Reshaping a nanobody against a bacterial adhesin

A glutamate stands on one of the target's helices, with hydrophobic side chains close by and a loop bearing an aspartate just beyond. It marks the site our nanobody faces on an adhesin from Pseudomonadota, shown here as what may be a single domain.

The target: MAGDVEKGTTGEAGSVTGGRPTPKQSEIDVGNDLPEGAIPQPSFKDGESVPYGTPGSVRPDYCVGNICSIEVKNYNIETNSSGLIDNVSKQAIQRAENLPDGMVQDIVIDTRGQSVTQVQRDIIKEVIIAKSGGIIKSNNIRFR

The starting nanobody: EVQLVESGGGLVQAGGSLRLSCVASGIIKGMIMMAWYRQPPGNERDWVATILRRRIIYADSVKGRFTVSRDNAKNTLYLQMNSLEPEDTATYYCWDLRNYIWGQGTLVTVSS

Predicted complex (target, then binder):
Amino acid sequence: MAGDVEKGTTGEAGSVTGGRPTPKQSEIDVGNDLPEGAIPQPSFKDGESVPYGTPGSVRPDYCVGNICSIEVKNYNIETNSSGLIDNVSKQAIQRAENLPDGMVQDIVIDTRGQSVTQVQRDIIKEVIIAKSGGIIKSNNIRFR
Amino acid sequence: EVQLVESGGGLVQAGGSLRLSCVASGIIKGMIMMAWYRQPPGNERDWVATILRRRIIYADSVKGRFTVSRDNAKNTLYLQMNSLEPEDTATYYCWDLRNYIWGQGTLVTVSS
């Protein structure tokens, strides 16, 4: 084995198991729903756009206009909703240090292939809003 | 190292007002990411309001009654609370979002 990856193949059966998309497929599917002109993986530091790979920068999955932190999450809600909440909240705070002022952070939670109730969705939203200090607003948390 | 000390809590009648202060010590970059939280007796901490650079964001339950301000020269964050209701009874905390540091809290009791 050459120590480098044989990752040139998505053909490691590339199939979706259990009817849930992979995290990468979730990101792709959300990107496909965005309007023309969406910018994938832009980089920001200290309120300014910076080159990809700049140390200390943040890189949301997509930006569209001044909604410049679209983040796609694919967590198992039944087994790890607390991990989702903690991750989203902490990352929102970290991004807020580096995104330009006035940008909106939008969170898409992909729950396809899962049975998630409206009560669970409401609780997840409430806790994310509280733990993010209101940086994430209710109308910027979407379930797919 | 950053330390946060809240003050200004006390007993007040419904309809009254209080102003809370949060004094920060240590290196603070102008208190640009700070928040107020409250913990009602026997309950979890609830978010109240956040300063995020130039924006101030309020929870719906306090919007129009509470006002956040800051004095960067004094490293002090304020929470002006007006039209207080018994449901506002809680220990109030300031929170430094960037450094993940809580203050010790100050108790506000609103009597009917």

Residues are numbered sequentially along each chain, with no antibody numbering scheme. Every structure and outcome here is computed, and none has been confirmed by experiment.

The glutamate is the target's E97, flanked by I93 and A96, and the aspartate is its D101. The nanobody's CDR loops face this patch, while its framework residues Y37 and W47 hydrogen bond to the backbone around the target's G133. Each trial is made on the current lead and compared with it, beginning with the starting design.

What does R98I do, given that the binder's R98 in CDR3 lies against the target's E97 and forms a salt bridge with it? The swap is predicted to be tolerated, with little change, and is not kept. Isoleucine finds no lasting partner and the pose shifts. The binder's W47 trades the target's I129 and A130 for K137, and its L52 replaces M33 against E97. Such rearrangements may offset the lost charge pair.

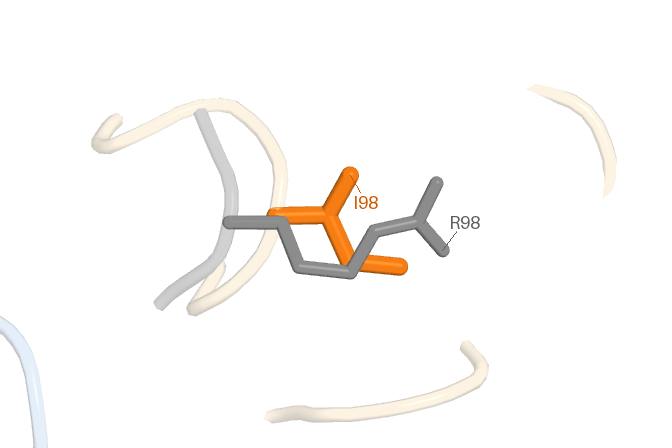
R98I, with the old binder laid onto the new pose and no target residue near enough to draw; close-ups show old side chains in gray, new ones in orange and target residues in blue. The close-ups each come from a single predicted structure, whose polar contacts are dashed; only those that persist from model to model count as bonds in the text.

How about R53T/R54L/I57T, all in CDR2? Both arginines form salt bridges with the target's D101, R53 also hydrogen bonds to the backbone of its A96 and E97, and I57 grazes its G134. Predicted binding is far weaker. The model cannot place the binder reliably, plausibly because the aspartate has lost both positive partners.

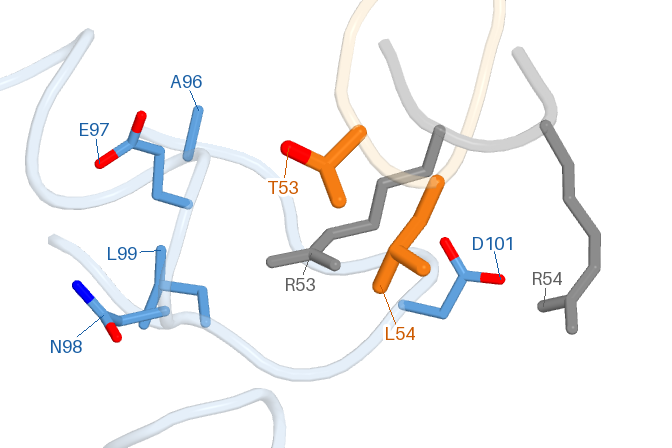
R53T and R54L beside the target's A96, E97, N98, L99 and D101.

Is there room for L52Y, where the CDR2 leucine rests on the target's A96? Predicted binding is about the same, so the current lead stands. Tyrosine keeps A96 and reaches the target's I135, and the binder's Y100 settles against K90, but W47 loses the target's I129 and A130. The ring seems to fit, with gains and losses cancelling.

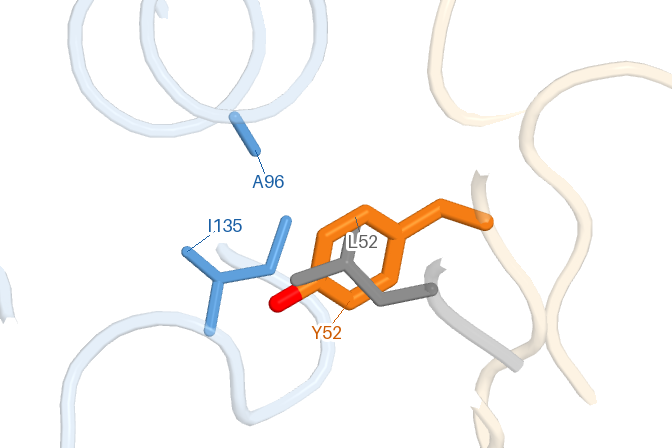
L52Y with the target's A96 and I135.

What follows from M33L/R54Y/I57H? The binder's M33 in CDR1 lies across the target's I93 and E97, R54 pairs with its D101, and I57 brushes its G134. The combination is computed to be strongly unfavorable. No dependable pose emerges. Branched leucine may fit less well than flexible methionine, but a charge pair disappears at the same time.

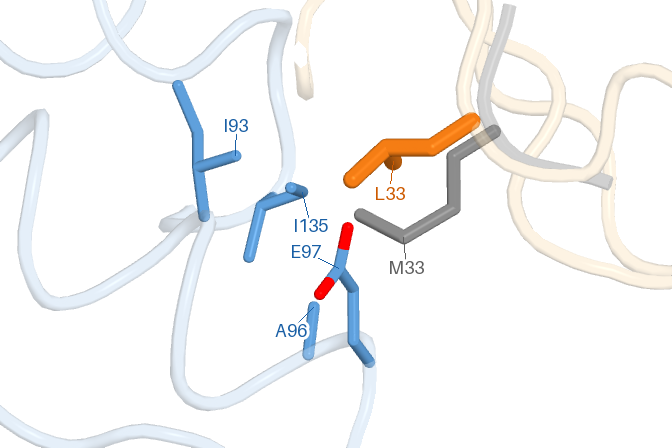
M33L among the target's I93, A96, E97 and I135.

Where does L52F/R53Y/Y100D take us? Here L52 sits on the target's A96, R53 holds its backbone and D101, and Y100 in CDR3 just reaches its K90. These swaps are expected to hurt badly, and the binder's placement becomes uncertain. Since position 52 has already accepted a ring, suspicion falls more on losing the arginine, although nothing here isolates it.

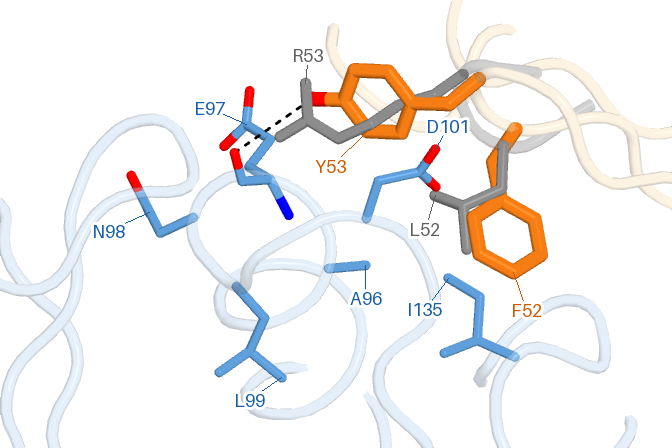
R53Y and L52F near the target's A96, E97, N98, L99, D101 and I135.

What if the swaps are I57N/L97I/Y100D? The binder's L97 in CDR3 leans on the target's I93, while I57 and Y100 only skim its G134 and K90. The set is predicted to be very damaging. Without a trustworthy pose the cause stays open, though isoleucine branches nearer the backbone than leucine and might meet I93 less comfortably.

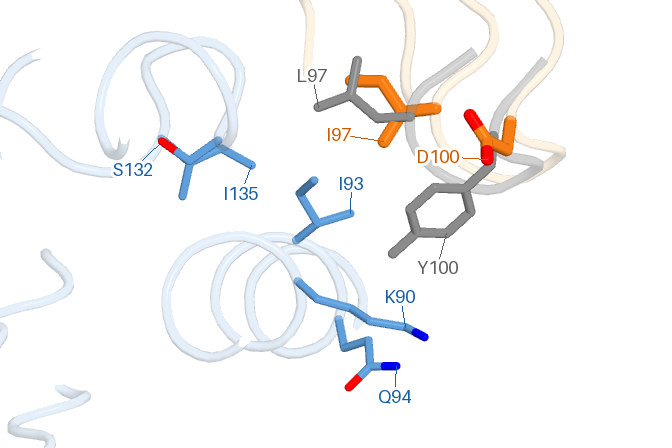
L97I and Y100D with the target's K90, I93, Q94, S132 and I135.

How does the site take R53E/R54I/L97F, which replaces both partners of the target's D101 and the leucine against its I93? The trial is predicted to diminish binding sharply, and no convincing complex forms. A glutamate facing an acidic patch would probably be repelled, though the other two swaps may contribute.

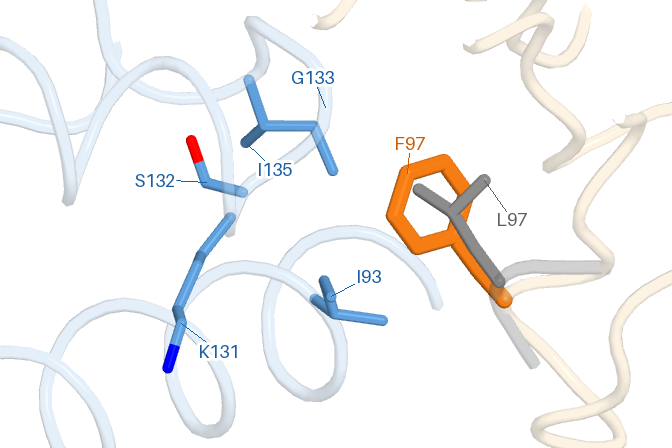
L97F laid onto the earlier design's pose, with the target's I93, K131, S132, G133 and I135.

And I57T/L97M/R98Y, which alters the binder's light touch on the target's G134 and its CDR3 contacts with I93 and E97? Predicted binding is much weaker, with no settled pose. Losing R98 was tolerable earlier, so the missing salt bridge is an unlikely explanation by itself. The new ring or either companion swap could be responsible.

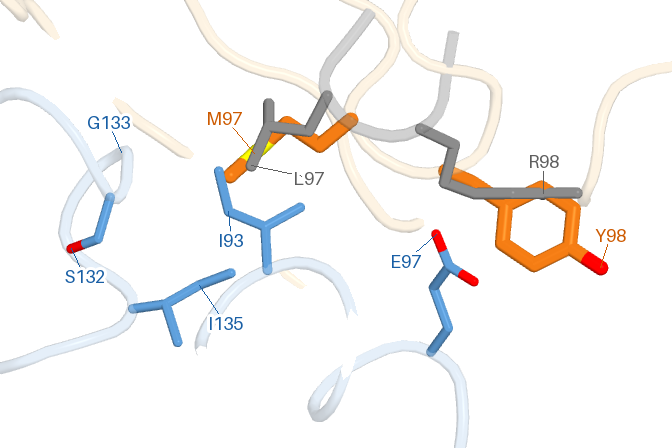
L97M and R98Y beside the target's I93, E97, S132, G133 and I135.

What comes of R54Y/I57R/R98L? The two arginines being replaced pair with the target's D101 and E97, and I57 lies at the edge of its G134. This is expected to hurt severely. The model gives no reliable arrangement, perhaps because two salt bridges go while a positive charge arrives near the target's K137.

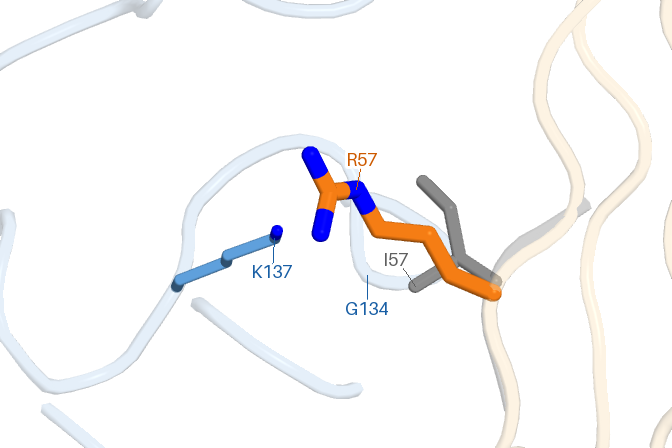
I57R laid onto the earlier design's pose, with the target's G134 and K137.

What would T50Y/R55W/I57D do along CDR2? T50 hydrogen bonds to the backbone of the target's G133, R55 sits near the like charge of its K137, and I57 grazes its G134. The result is computed to be highly unfavorable, and the pose is unresolved. Any relief from charge repulsion may be outweighed by crowding a tyrosine into threonine's place against the backbone.

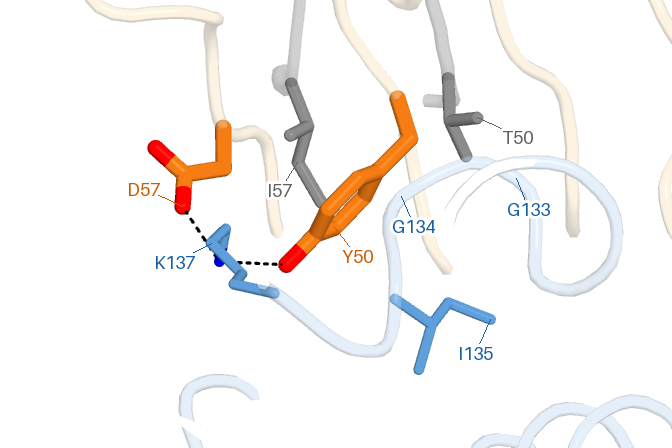
T50Y and I57D with the target's G133, G134, I135 and K137.

What does Y100D do alone, when the tyrosine makes only glancing contact with the target's K90? It is predicted to boost binding, and this design becomes the current lead. Aspartate makes no persistent target contact, while the binder's R53 gains a hydrogen bond to the backbone of the target's L99. The benefit may be indirect, and these contacts do not fully explain it. It also suggests that the other swaps caused the losses in the two earlier trials containing Y100D.

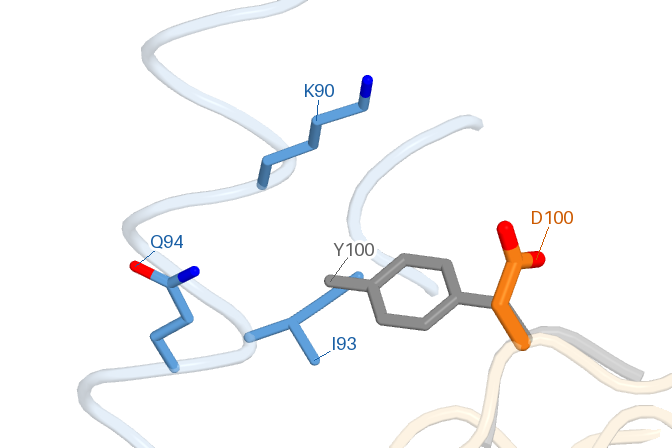
Y100D near the target's K90, I93 and Q94.

With D100 in place, how does R53K/I56L/R98L fare? R53 now bonds to the backbone of the target's A96, E97 and L99 and pairs with its D101, I56 in CDR2 has no steady partner, and R98 pairs with E97. The set is predicted to be severely damaging. The pose moves, K53 is left with only a backbone hydrogen bond to E97, and L98 merely brushes the target's K90 and Q94. L56 stays out of contact. Disturbing both charged contacts at once may let the binder slip.

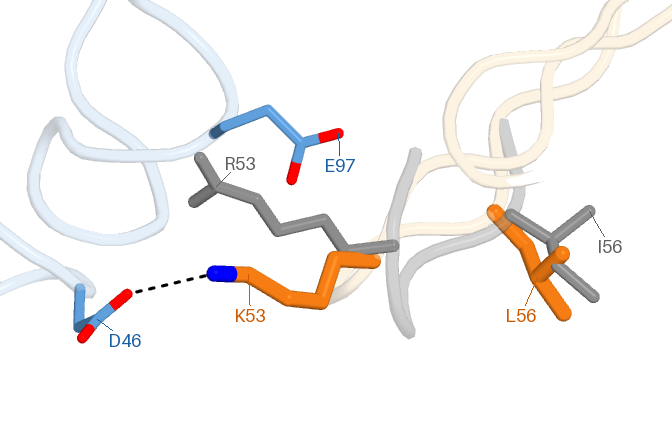
R53K and I56L, with the old binder laid onto the new pose and the target's D46 and E97 drawn.

Does L52Y behave differently on this lead, where leucine still rests on the target's A96? Again it is predicted to be tolerated without a gain, and it is set aside. Tyrosine adds the target's I135 as before, and the binder's R53, I57 and W95 settle against E97, G134 and K131 respectively. However, R53 loses its bond to the target's L99, so the extra packing appears to be another even trade.

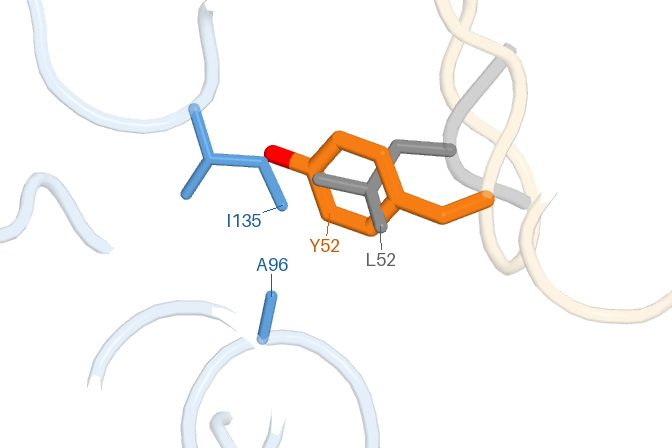
L52Y alongside the target's A96 and I135.

What about R53Q alone, putting a neutral polar side chain where arginine holds the target's D101 and three backbone positions? Predicted binding is far weaker. Glutamine makes none of those bonds and only skims D101. This single swap isolates the importance of position 53, which seems to need length and positive charge. Backbone carbonyls at the end of a helix, like a nearby aspartate, generally welcome a cation.

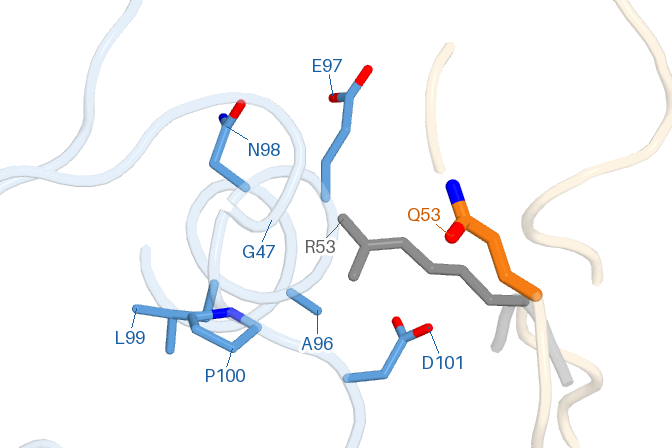
R53Q with the target's G47, A96, E97, N98, L99, P100 and D101.

How will I28G/M31L/R53K turn out? I28 and M31 in CDR1 have no steady target contacts, while R53 holds the target's backbone and D101. Together the swaps are predicted to be advantageous, and all three enter the current lead. G28 and L31 remain out of contact. K53 keeps the backbone bonds to the target's A96, E97 and L99 and the salt bridge with D101, and also nestles against E97 and D101. Lysine can thus fill this role, although it did not alongside I56L/R98L, so its surroundings probably matter. The CDR1 swaps may reshape their loop, and no one swap can take the credit.

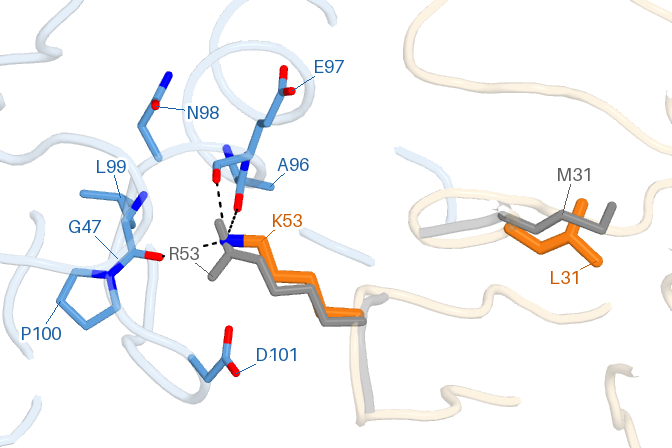
R53K and M31L with the target's G47, A96, E97, N98, L99, P100 and D101.

What happens with M33K, where methionine lies against the target's I93 and E97? The swap is computed to be strongly unfavorable. Lysine touches both residues but forms no salt bridge with E97, and the pose shifts. Despite some new CDR2 contacts, the binder's Y37 loses its bond to the target's G133, W47 leaves A130, and K53 loses its bond to A96. An unpaired charge beside hydrophobic I93 is a likely cost.

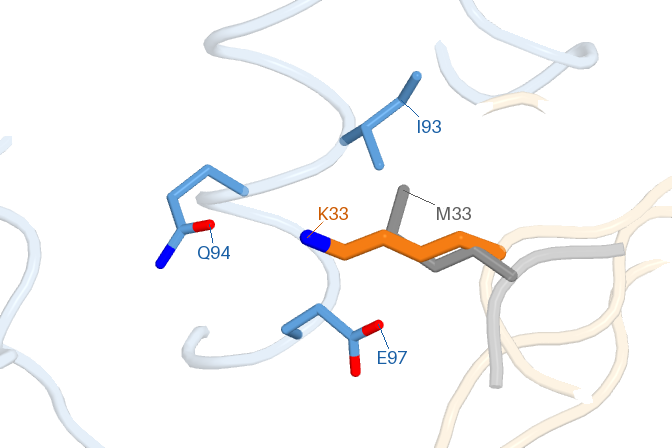
M33K, with the old binder laid onto the new pose, beside the target's I93, Q94 and E97.

How does K53Y/I57R/L97I compare? K53 holds the target's backbone and D101, I57 lightly touches its G134 and K137, and L97 rests on its I93. This trial is expected to hurt greatly and yields no credible pose. Losing the positive charge at 53 fits the earlier pattern, though an arginine near the target's K137 or the altered branching at 97 could add to the harm.

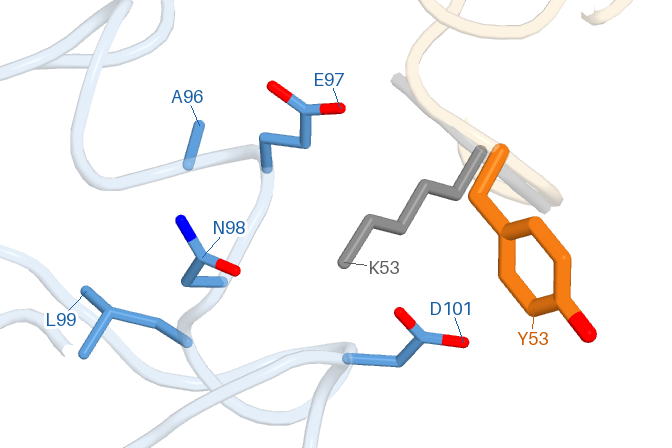
K53Y laid onto the earlier design's pose, with the target's A96, E97, N98, L99 and D101.

The best design overall carries I28G/M31L/R53K/Y100D: EVQLVESGGGLVQAGGSLRLSCVASGIGKGLIMMAWYRQPPGNERDWVATILKRRIIYADSVKGRFTVSRDNAKNTLYLQMNSLEPEDTATYYCWDLRNDIWGQGTLVTVSS

Its predicted binding is far stronger than that of the start, and the modelled interface is moderately confident. In it, the binder's K29 joins R98 in pairing with the target's E97, and its W95 joins M33 and L97 against I93.

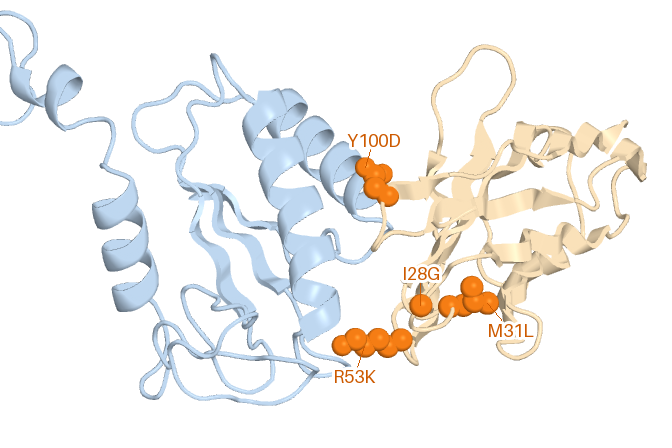
The whole final complex, with the target in pale blue, the binder in pale orange and side chains that differ from the start as orange spheres.

What, then, does this target want? The predictions most clearly favor a long, positive side chain at binder position 53, lysine or arginine, reaching the target's D101 and the backbone of A96, E97 and L99. They favor methionine over lysine at 33, within a hydrophobic group around the target's I93 that includes the binder's W95 and L97. The binder's Y37, W47 and T50 hold the backbone around the target's G133 in both the starting and final models, and seem worth preserving. Position 52 accepts leucine or tyrosine, position 100 favors aspartate over tyrosine, and R98 proved replaceable when changed alone in the starting design.

The predictions argue against a neutral or acidic residue at 53 and against lysine at 33. Swaps at 54, 57 and 97 appeared only in combinations with much weaker predicted binding, so they call for caution, although their individual effects remain unknown.